User: The target is a bacterial DUF1353 domain-containing protein.

Target sequence: MTPSNNWPSPREIQRNGNHPYKFKITEDYHWESGWILSEPFDSRWLSISTSGTITVKANDSGYAWDGCTPKWSLLNLWVIGTPDGHINHRTMKPYTYYASLVHDALYQYLDTVPVSKQVIDQLFLTMLGDFKPRLVYYLAVRLLGGRGVVGR

Starting minibinder sequence: SMNEFLARELKEILKEVRAGEGPNYQGLEFLLGIIRALAKRHPLSDEVKEVVKQIEAEYERLKAQQ

This is the structural model for those sequences.
């Protein structure tokens, strides 16, 4: 891999028991959030450095997503059903691929990560970049995803 | 509040749609579906209802252009 390349090769949809995952990464994925933490966060599938480098860990088995919460399944259905779900030409993946990867990993640890749901959802919007329907997707996760920010 | 959040975000979507930079009519259709589902659980303020009405008008305008 090139030193800066966190773009894993495309993967087939993987079955996990009776629940097929839509996507899977086999190499760690890194995103520079710009968040500042007083202490690093570290877990099985996700870490965040004090300087805000988020790592979704593939470990030996790979990290798979879309089957972790109903909101991602609903969001994926809405993406599939809208004509604005375009392939990002830079990555050759849906515009939502990496945004949803990081968002799902953070949501897996929503009760323990040192950032709020609101901050996590704002990162999702940021990672969608200039994707034209991005605000509709952001509104979906704010309204339908996880628990509200009130508790954090 | 929920209503303050909705008003702010829906106004931004409306601004982008009017500028030709937002979702197409099908994206607006899904947005309106989300709002209708939410309204079953949470009363919408008059401000939010007004913005939704304007989004509905843009949806109809864009749909008519198909």
């Amino acid at each position: 891999m090139t030193p800066s390349n966190n773009w894993p090769s495309p993967r087939e949809i993987q079955r996990n028991g009776n629940h097929p995952y839509k996507f899977k990464i086999t190499e760690d994925y890194h995103w520079e959030s710009g968040w500042i933490l007083s202490e690093p966060f570290d877990s099985r599938w996700l870490s965040i450095s004090t300087s805000g480098t988020i790592t979704v860990k593939a470990n030996d088995s790979g990290y798979a997503w879309d089957g972790c919460t109903p909101k991602w399944s609903l969001l994926n259905l809405w993406v599939i059903g809208t004509p604005d779900g375009h392939i990002n030409h830079r990555t050759m993946k849906p515009y939502t691929y990496y945004a949803s990867l990081v968002h799902d990993a953070l949501y897996q640890y929503l009760d323990t990560v040192p950032v709020s749901k609101q901050v996590i959802d704002q990162l999702f919007l940021t990672m969608l970049g200039d994707f034209k329907p991005r605000l509709v997707y952001y509104l979906a996760v704010r309204l339908l995803g996880g628990r509200g920010v009130v508790g954090r | 509040s929920m209503n303050e959040f909705l008003a702010r975000e829906l106004k931004e979507i409306l601004k982008e749609v009017r500028a030709g930079e937002g979702p197409n009519y099908q994206g607006l259709e899904f947005l309106l579906g989300i709002i209708r589902a939410l309204a079953k659980r949470h009363p919408l303020s008059d401000e939010v209802k007004e913005v939704v009405k304007q989004i509905e008008a843009e949806y109809e305008r864009l749909k008519a252009q198909q």

Advisor: All structures here are modeled, so every effect on binding is a prediction rather than a measurement.

User: What happens to predicted binding if we go with Gly20→Tyr and Gln26→Trp in the binder?

Advisor: It gets much weaker. Gly20, in a loop, only grazes the target's Lys132, and Gln26, in helix 2, has no stable partner. The variant has no reliable bound model. Glycine allows backbone angles that other residues resist, so the loop may suffer, but either mutation could be responsible.

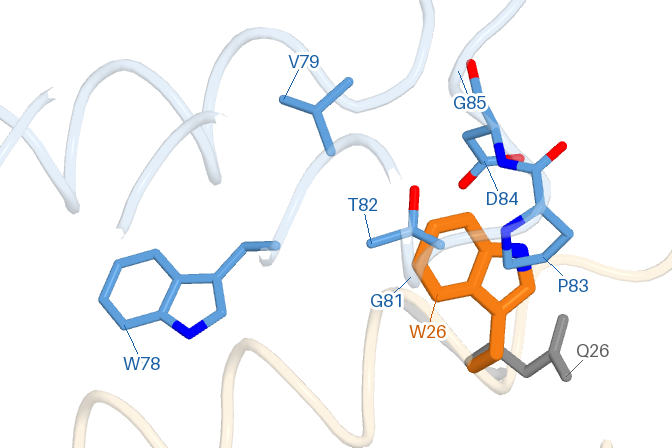
Gln26→Trp overlaid on the earlier pose near target Trp78, Gly81 and Asp84, with the old side chain gray, the new one orange and target residues blue. Here and below, any dashes link polar atoms that lie close in one sampled model; only those that persist from model to model count as bonds in the text.

User: What is the expected binding outcome of Pro23→Tyr with Asn24→Gly?

Advisor: Probably greatly diminished binding. In the incumbent, still the starting design, Pro23 rests against the target's Pro133 and Val136, while Asn24 makes no lasting contact. No convincing complex emerges. Removing a rigid proline and adding a flexible glycine plausibly loosens the loop.

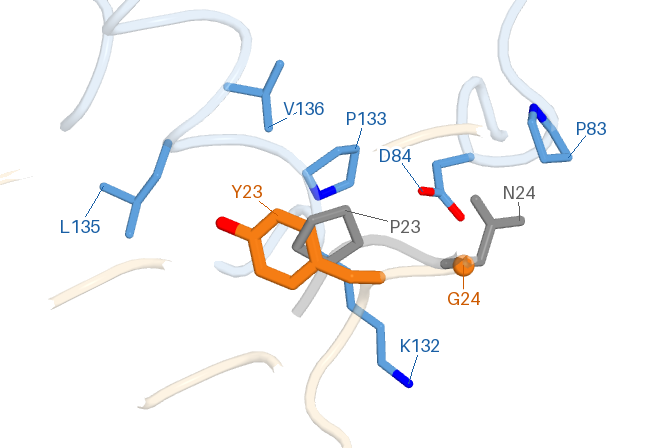
Pro23→Tyr and Asn24→Gly overlaid on the earlier pose near target Pro133 and Val136.

User: Do Leu6→Gln and Ile13→Glu sacrifice predicted binding strength?

Advisor: Yes, a great deal, and the binder's placement becomes uncertain. Both sit in helix 1, Leu6 against the target's Leu143 and Ile13 against its Leu135. Polar or charged groups are costly to bury against leucines, which likely explains the loss.

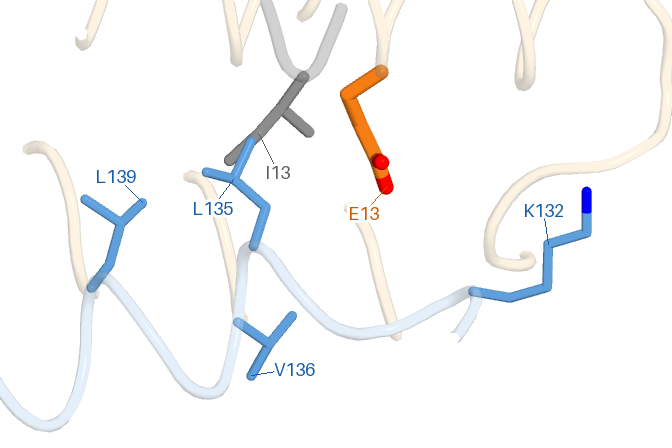
Ile13→Glu near target Leu135, Val136 and Leu139.

User: If you tried Gly22→Asp and Gln26→Ile, what outcome for binding would you anticipate?

Advisor: A steep predicted decline, with no dependable pose. Gly22 just brushes the target's Lys132, and Gln26 has no steady contact to lose. Aspartate might seem a good partner for that lysine, but the loop may need glycine's flexibility more.

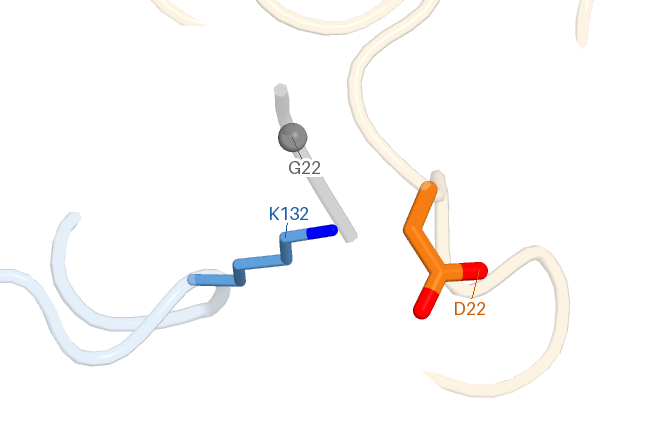
Gly22→Asp overlaid on the earlier pose near target Lys132.

User: Assume Ile13→Arg and Leu38→Lys were introduced. Is binding predicted to drop?

Advisor: Yes, it is predicted to drop. Arg13 still lies against the target's Leu135. In helix 2, Lys38 keeps the contact with target Leu143 and adds a hydrogen bond to its backbone. But the binder shifts. Its Glu9 and Ile34 reach target Leu139 and Leu144, respectively, while Glu12 leaves target Leu135, Pro23 leaves target Pro133, and Glu16 loses its salt bridge to target Arg134. The gains apparently don't cover the losses.

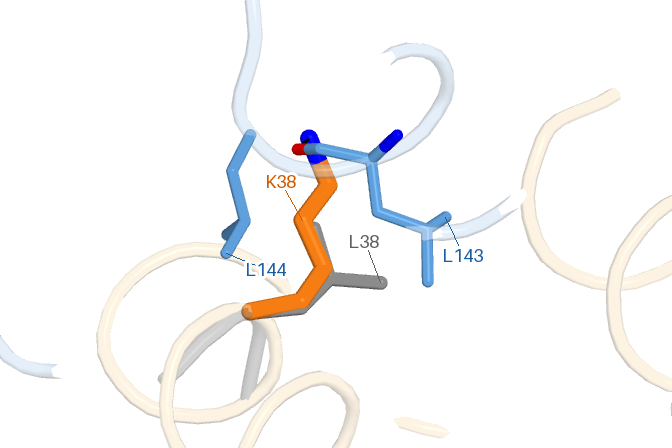
Leu38→Lys near target Leu143 and Leu144, with the old binder overlaid on the new pose.

User: Is predicted binding diminished in the Asn24→Arg, Leu31→Glu variant?

Advisor: Yes, severely, and no credible complex forms. Asn24 has no regular partner, but Leu31, in helix 2, presses on the target's Val136. Putting a carboxylate into that nonpolar contact is the likelier problem, though the pairing prevents certainty.

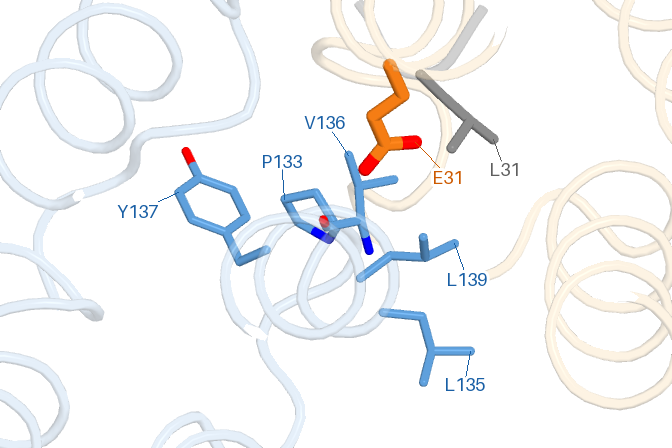
Leu31→Glu overlaid on the earlier pose near target Val136 and Leu139.

User: What happens to modeled binding with Pro23→His and Gln26→Ser?

Advisor: It gets far weaker, leaving no trustworthy pose. Gln26 offers no steady contact, whereas Pro23 covers the target's Pro133 and Val136. Histidine, like tyrosine earlier, may be a poor substitute for that compact, backbone-fixing ring.

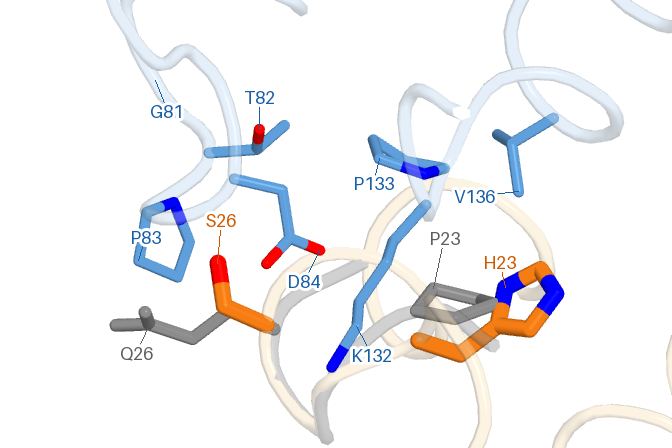
Pro23→His and Gln26→Ser overlaid on the earlier pose near target Gly81, Pro133 and Val136.

User: What is the expected outcome of Gly27→Ala with Leu31→Phe?

Advisor: Probably much poorer binding, with no settled pose. Both helix 2 positions face the target's Val136, Gly27 skimming it and Leu31 packing against it. The mutations are nonpolar but add bulk, so I suspect crowding.

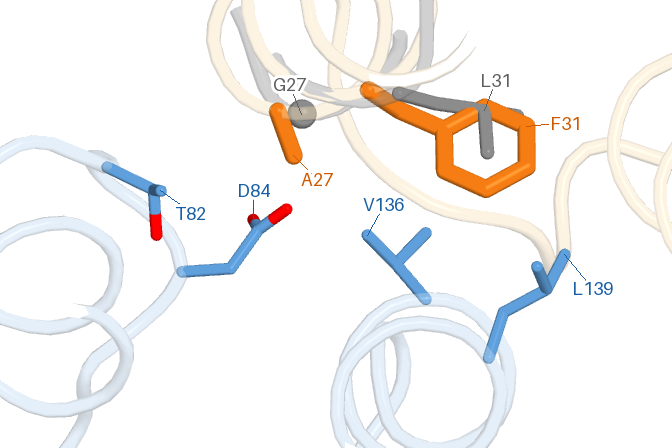
Gly27→Ala and Leu31→Phe overlaid on the earlier pose near target Val136 and Leu139.

User: Do Asn24→Thr and Phe30→Ile sacrifice predicted strength?

Advisor: Yes, heavily, and the variant cannot be placed reliably. Phe30, in helix 2, lies against the target's Gly81, and isoleucine may fit there less well than a flat ring. Asn24 has no stable target contact, yet every variant replacing it so far fares badly, so it might help shape the loop.

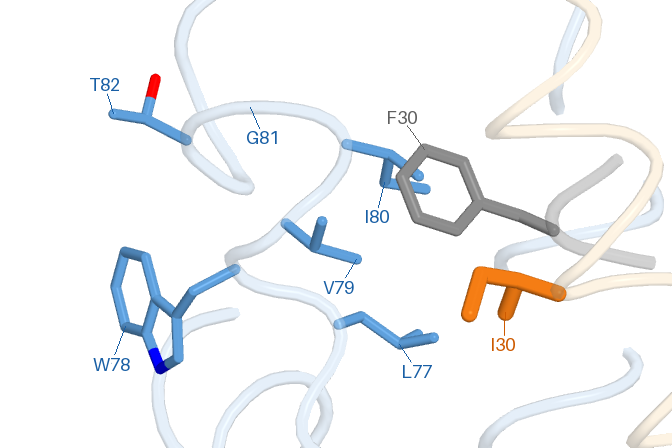
Phe30→Ile near target Trp78, Ile80 and Gly81.

User: What would you anticipate for binding from Tyr25→Trp and Arg41→His?

Advisor: A predicted improvement, making this variant the incumbent. Both positions are in helix 2. Neither tyrosine nor tryptophan at 25 holds a steady target contact, and His41 gives up arginine's faint touch on the target's Leu144. The contacts don't explain the gain, and neither mutation can take sole credit.

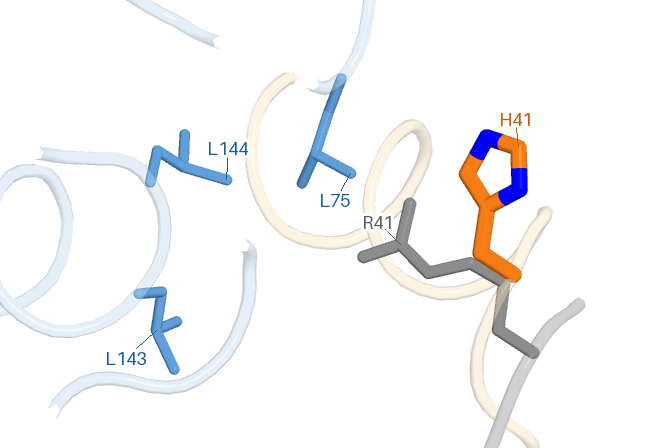
Arg41→His near target Leu75, Leu143 and Leu144.

User: Assume Ile13→Tyr and Glu16→Asp were added. Is binding predicted to drop?

Advisor: Yes, sharply, with no convincing bound arrangement. Ile13 meets the target's Leu135, and Glu16, also in helix 1, forms the salt bridge with its Arg134. Tyrosine may be too bulky, and aspartate keeps the charge but may be too short to reach.

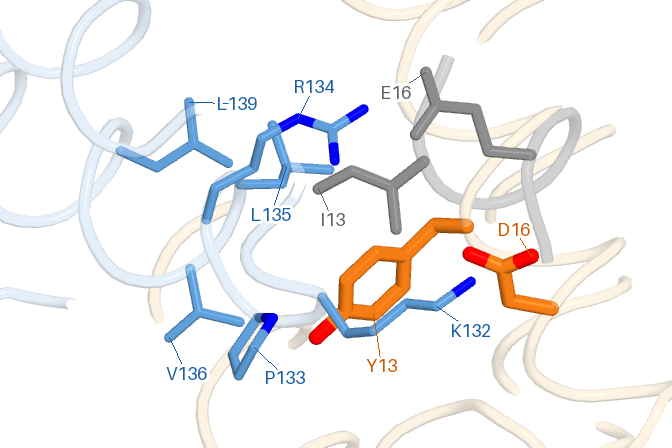
Ile13→Tyr and Glu16→Asp near target Arg134 and Leu135.

User: Is predicted binding diminished in the Ala37→Ile, Leu38→Tyr variant?

Advisor: No, it is enhanced, and these mutations join Trp25 and His41 in the new incumbent. Ala37 contacts the target's Leu77, while Ile37 spans both Leu77 and Leu144. Leu38 only grazes target Leu143 in the previous incumbent, whereas Tyr38 packs against it. Helix 1 adjusts too: Met2 takes over from Phe5 on target Leu143, and Phe5 and Glu9 gain target Leu139. The larger side chains probably cover this leucine-rich patch better, though their contributions can't be separated.

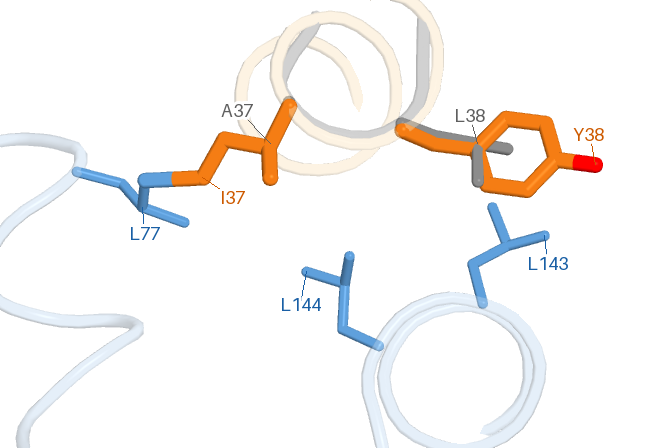
Ala37→Ile and Leu38→Tyr near target Leu77, Leu143 and Leu144, with the old binder overlaid on the new pose.

User: What happens to predicted binding if we go with Phe30→Tyr and Ile37→Val?

Advisor: It's roughly unchanged, so the incumbent stays. Phe30 now sits against the target's Trp78 and Val136, and tyrosine keeps those while adding Trp72 and Ile80. Val37 retains target Leu144 but trades Leu77 for Leu75. Both sites stay in nonpolar company, and extra contacts bring no clear benefit.

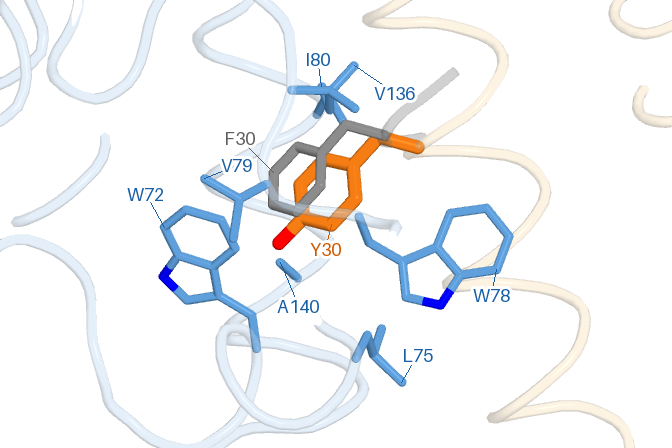
Phe30→Tyr near target Trp72, Trp78, Ile80 and Val136.

User: What is the expected outcome of Ile34→Ala with Ile37→Lys?

Advisor: Probably far weaker binding. Ile34, in helix 2, nestles among the target's Ala140, Leu143 and Leu144, but alanine merely brushes Leu143 and Val150. Lys37 loses target Leu77 and Leu144 and hardly reaches Val150. Elsewhere, the binder's Ile13 and Leu31 gain target Leu139 and Phe30 gains target Leu77, while Met2 and Leu6 lose their hold on target Leu143 and Leu139, respectively. Stripping the hydrophobic patch of its cover seems the main cost.

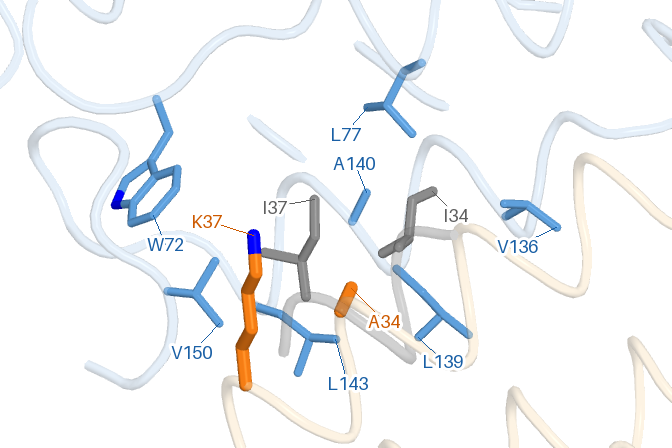
Ile34→Ala and Ile37→Lys near target Leu77, Ala140, Leu143 and Val150.

User: Do Leu6→Phe and Ile13→Leu sacrifice predicted strength?

Advisor: Yes, a lot, and no reliable pose remains. In the incumbent, Leu6 contacts the target's Leu139 and Ile13 its Leu135. Both replacements are hydrophobic, which suggests that shape also matters at one or both sites.

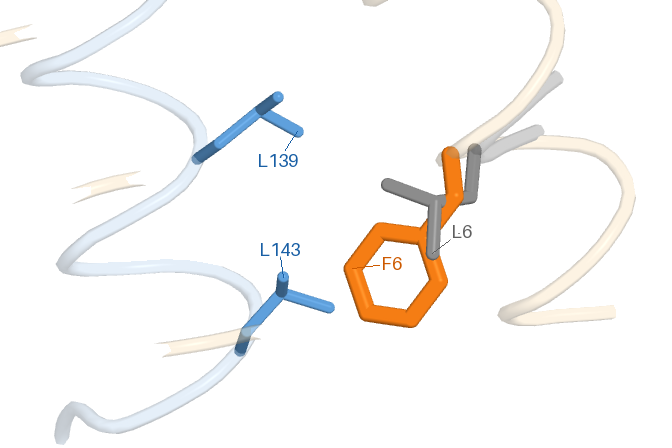
Leu6→Phe overlaid on the earlier pose near target Leu139 and Leu143.

User: If you tried Glu21→Ala and Ile34→Val, what would you anticipate?

Advisor: Essentially no change in predicted binding, so neither is kept. Loop position 21 grazes the target's Lys132 with or without its charge. Val34 preserves isoleucine's contacts with target Ala140, Leu143 and Leu144, so a slightly smaller branched side chain appears sufficient.

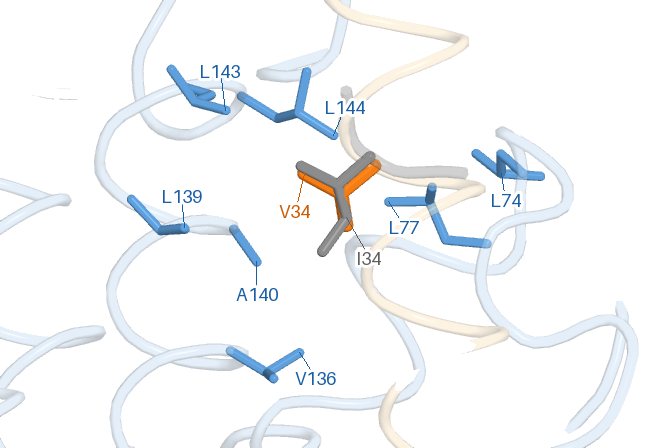
Ile34→Val near target Ala140, Leu143 and Leu144.

User: Assume Leu10→Ala and Ile37→Val were introduced. Is binding predicted to drop?

Advisor: Yes, drastically, with no credible pose. Ile37 contacts the target's Leu77 and Leu144, but valine is tolerated there alongside Tyr30, so suspicion falls on Leu10→Ala. Leu10, in helix 1, scarcely reaches target Leu139 and may instead support the binder's own core.

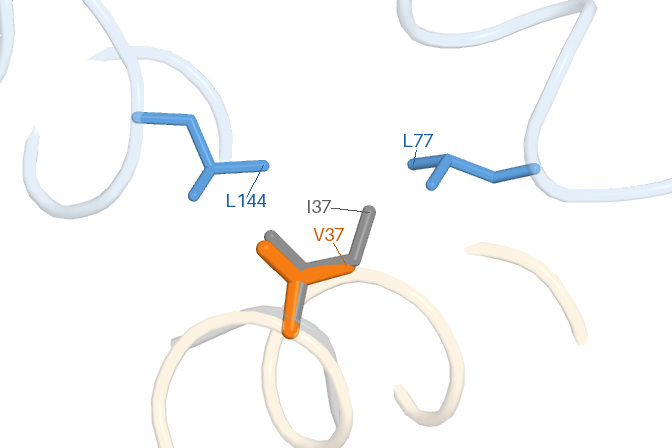
Ile37→Val overlaid on the earlier pose near target Leu77 and Leu144.

User: Is predicted binding diminished in the Glu29→Leu, Phe30→Leu variant?

Advisor: No, it is about level, and the incumbent stands. In helix 2, Leu29 loses glutamate's light touch on the target's Ile80. Leu30 keeps target Val136 and exchanges Trp78 for Trp72, while the binder's Gln26 and Ile34 gain target Ile80 and Leu75, respectively. Position 30 apparently needs no aromatic ring in this setting.

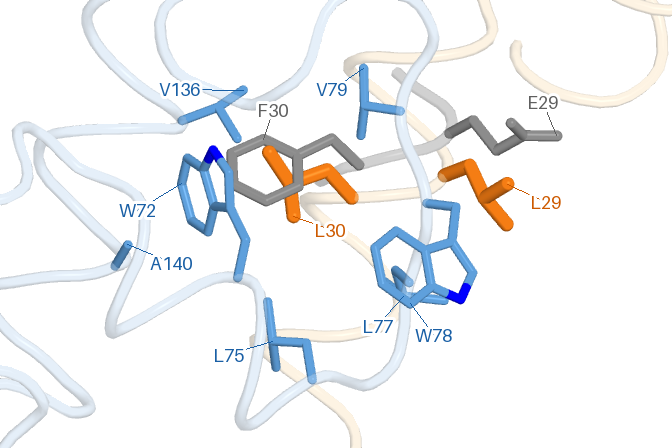
Glu29→Leu and Phe30→Leu near target Trp72, Trp78 and Val136.

User: What happens to predicted binding with Gly22→Gln and Glu29→Phe?

Advisor: It gets much weaker, and the pose is uncertain. Gly22 and Glu29 only skim the target's Lys132 and Ile80, respectively, so lost contacts explain little. Both variants replacing Gly22 fare badly, hinting at loop geometry, although phenylalanine's bulk could also contribute.

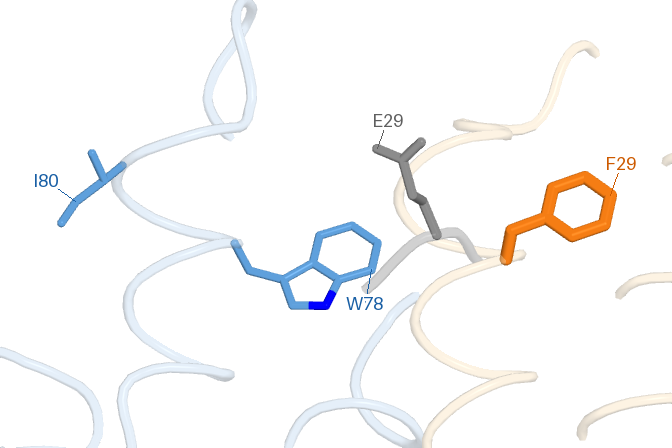
Glu29→Phe near target Trp78 and Ile80.

User: Which design comes out ahead, and what does this target want from a binder?

Advisor: The best carries Tyr25→Trp, Ala37→Ile, Leu38→Tyr and Arg41→His. It is predicted to bind far better than the starting design, with a confidently modeled interface.

Final sequence: SMNEFLARELKEILKEVRAGEGPNWQGLEFLLGIIRIYAKHHPLSDEVKEVVKQIEAEYERLKAQQ

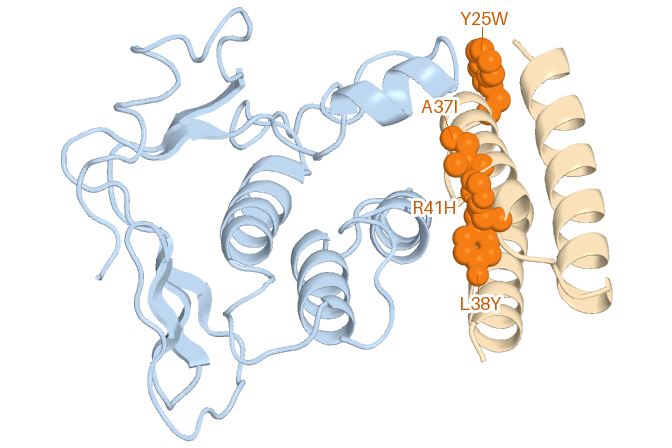
The final complex, with the target pale blue, the binder pale orange and side chains that differ from the start as orange spheres.

The predictions favor close hydrophobic coverage of the target's helical surface from Leu135 to Leu144, extending to its Leu77 and Trp78. In the binder's helix 1, Met2 meets target Leu143, Phe5 lies against target Tyr138, Leu139 and Arg142, Leu6 and Glu9 contact target Leu139, and Glu12 and Ile13 contact target Leu135. Glu16 adds a salt bridge to target Arg134.

In helix 2, the models favor leucine at 31 against target Val136, branched nonpolar residues at 34 and 37 around target Leu144, and tyrosine at 38 on target Leu143. Valine can serve at 34 or 37, and position 30 accepts phenylalanine, tyrosine or leucine, each in the combinations tried. Trp25 and His41 are favored as a pair, for reasons the contacts don't reveal.

Because every round pairs mutations, the cautions for individual positions are inferences. The predictions favor keeping the loop's Gly20, Gly22, Pro23 and Asn24, along with Leu6, Leu10 and Ile13. They disfavor new charges on the hydrophobic face, extra bulk opposite target Val136, and shrinking position 10 or 34 to alanine.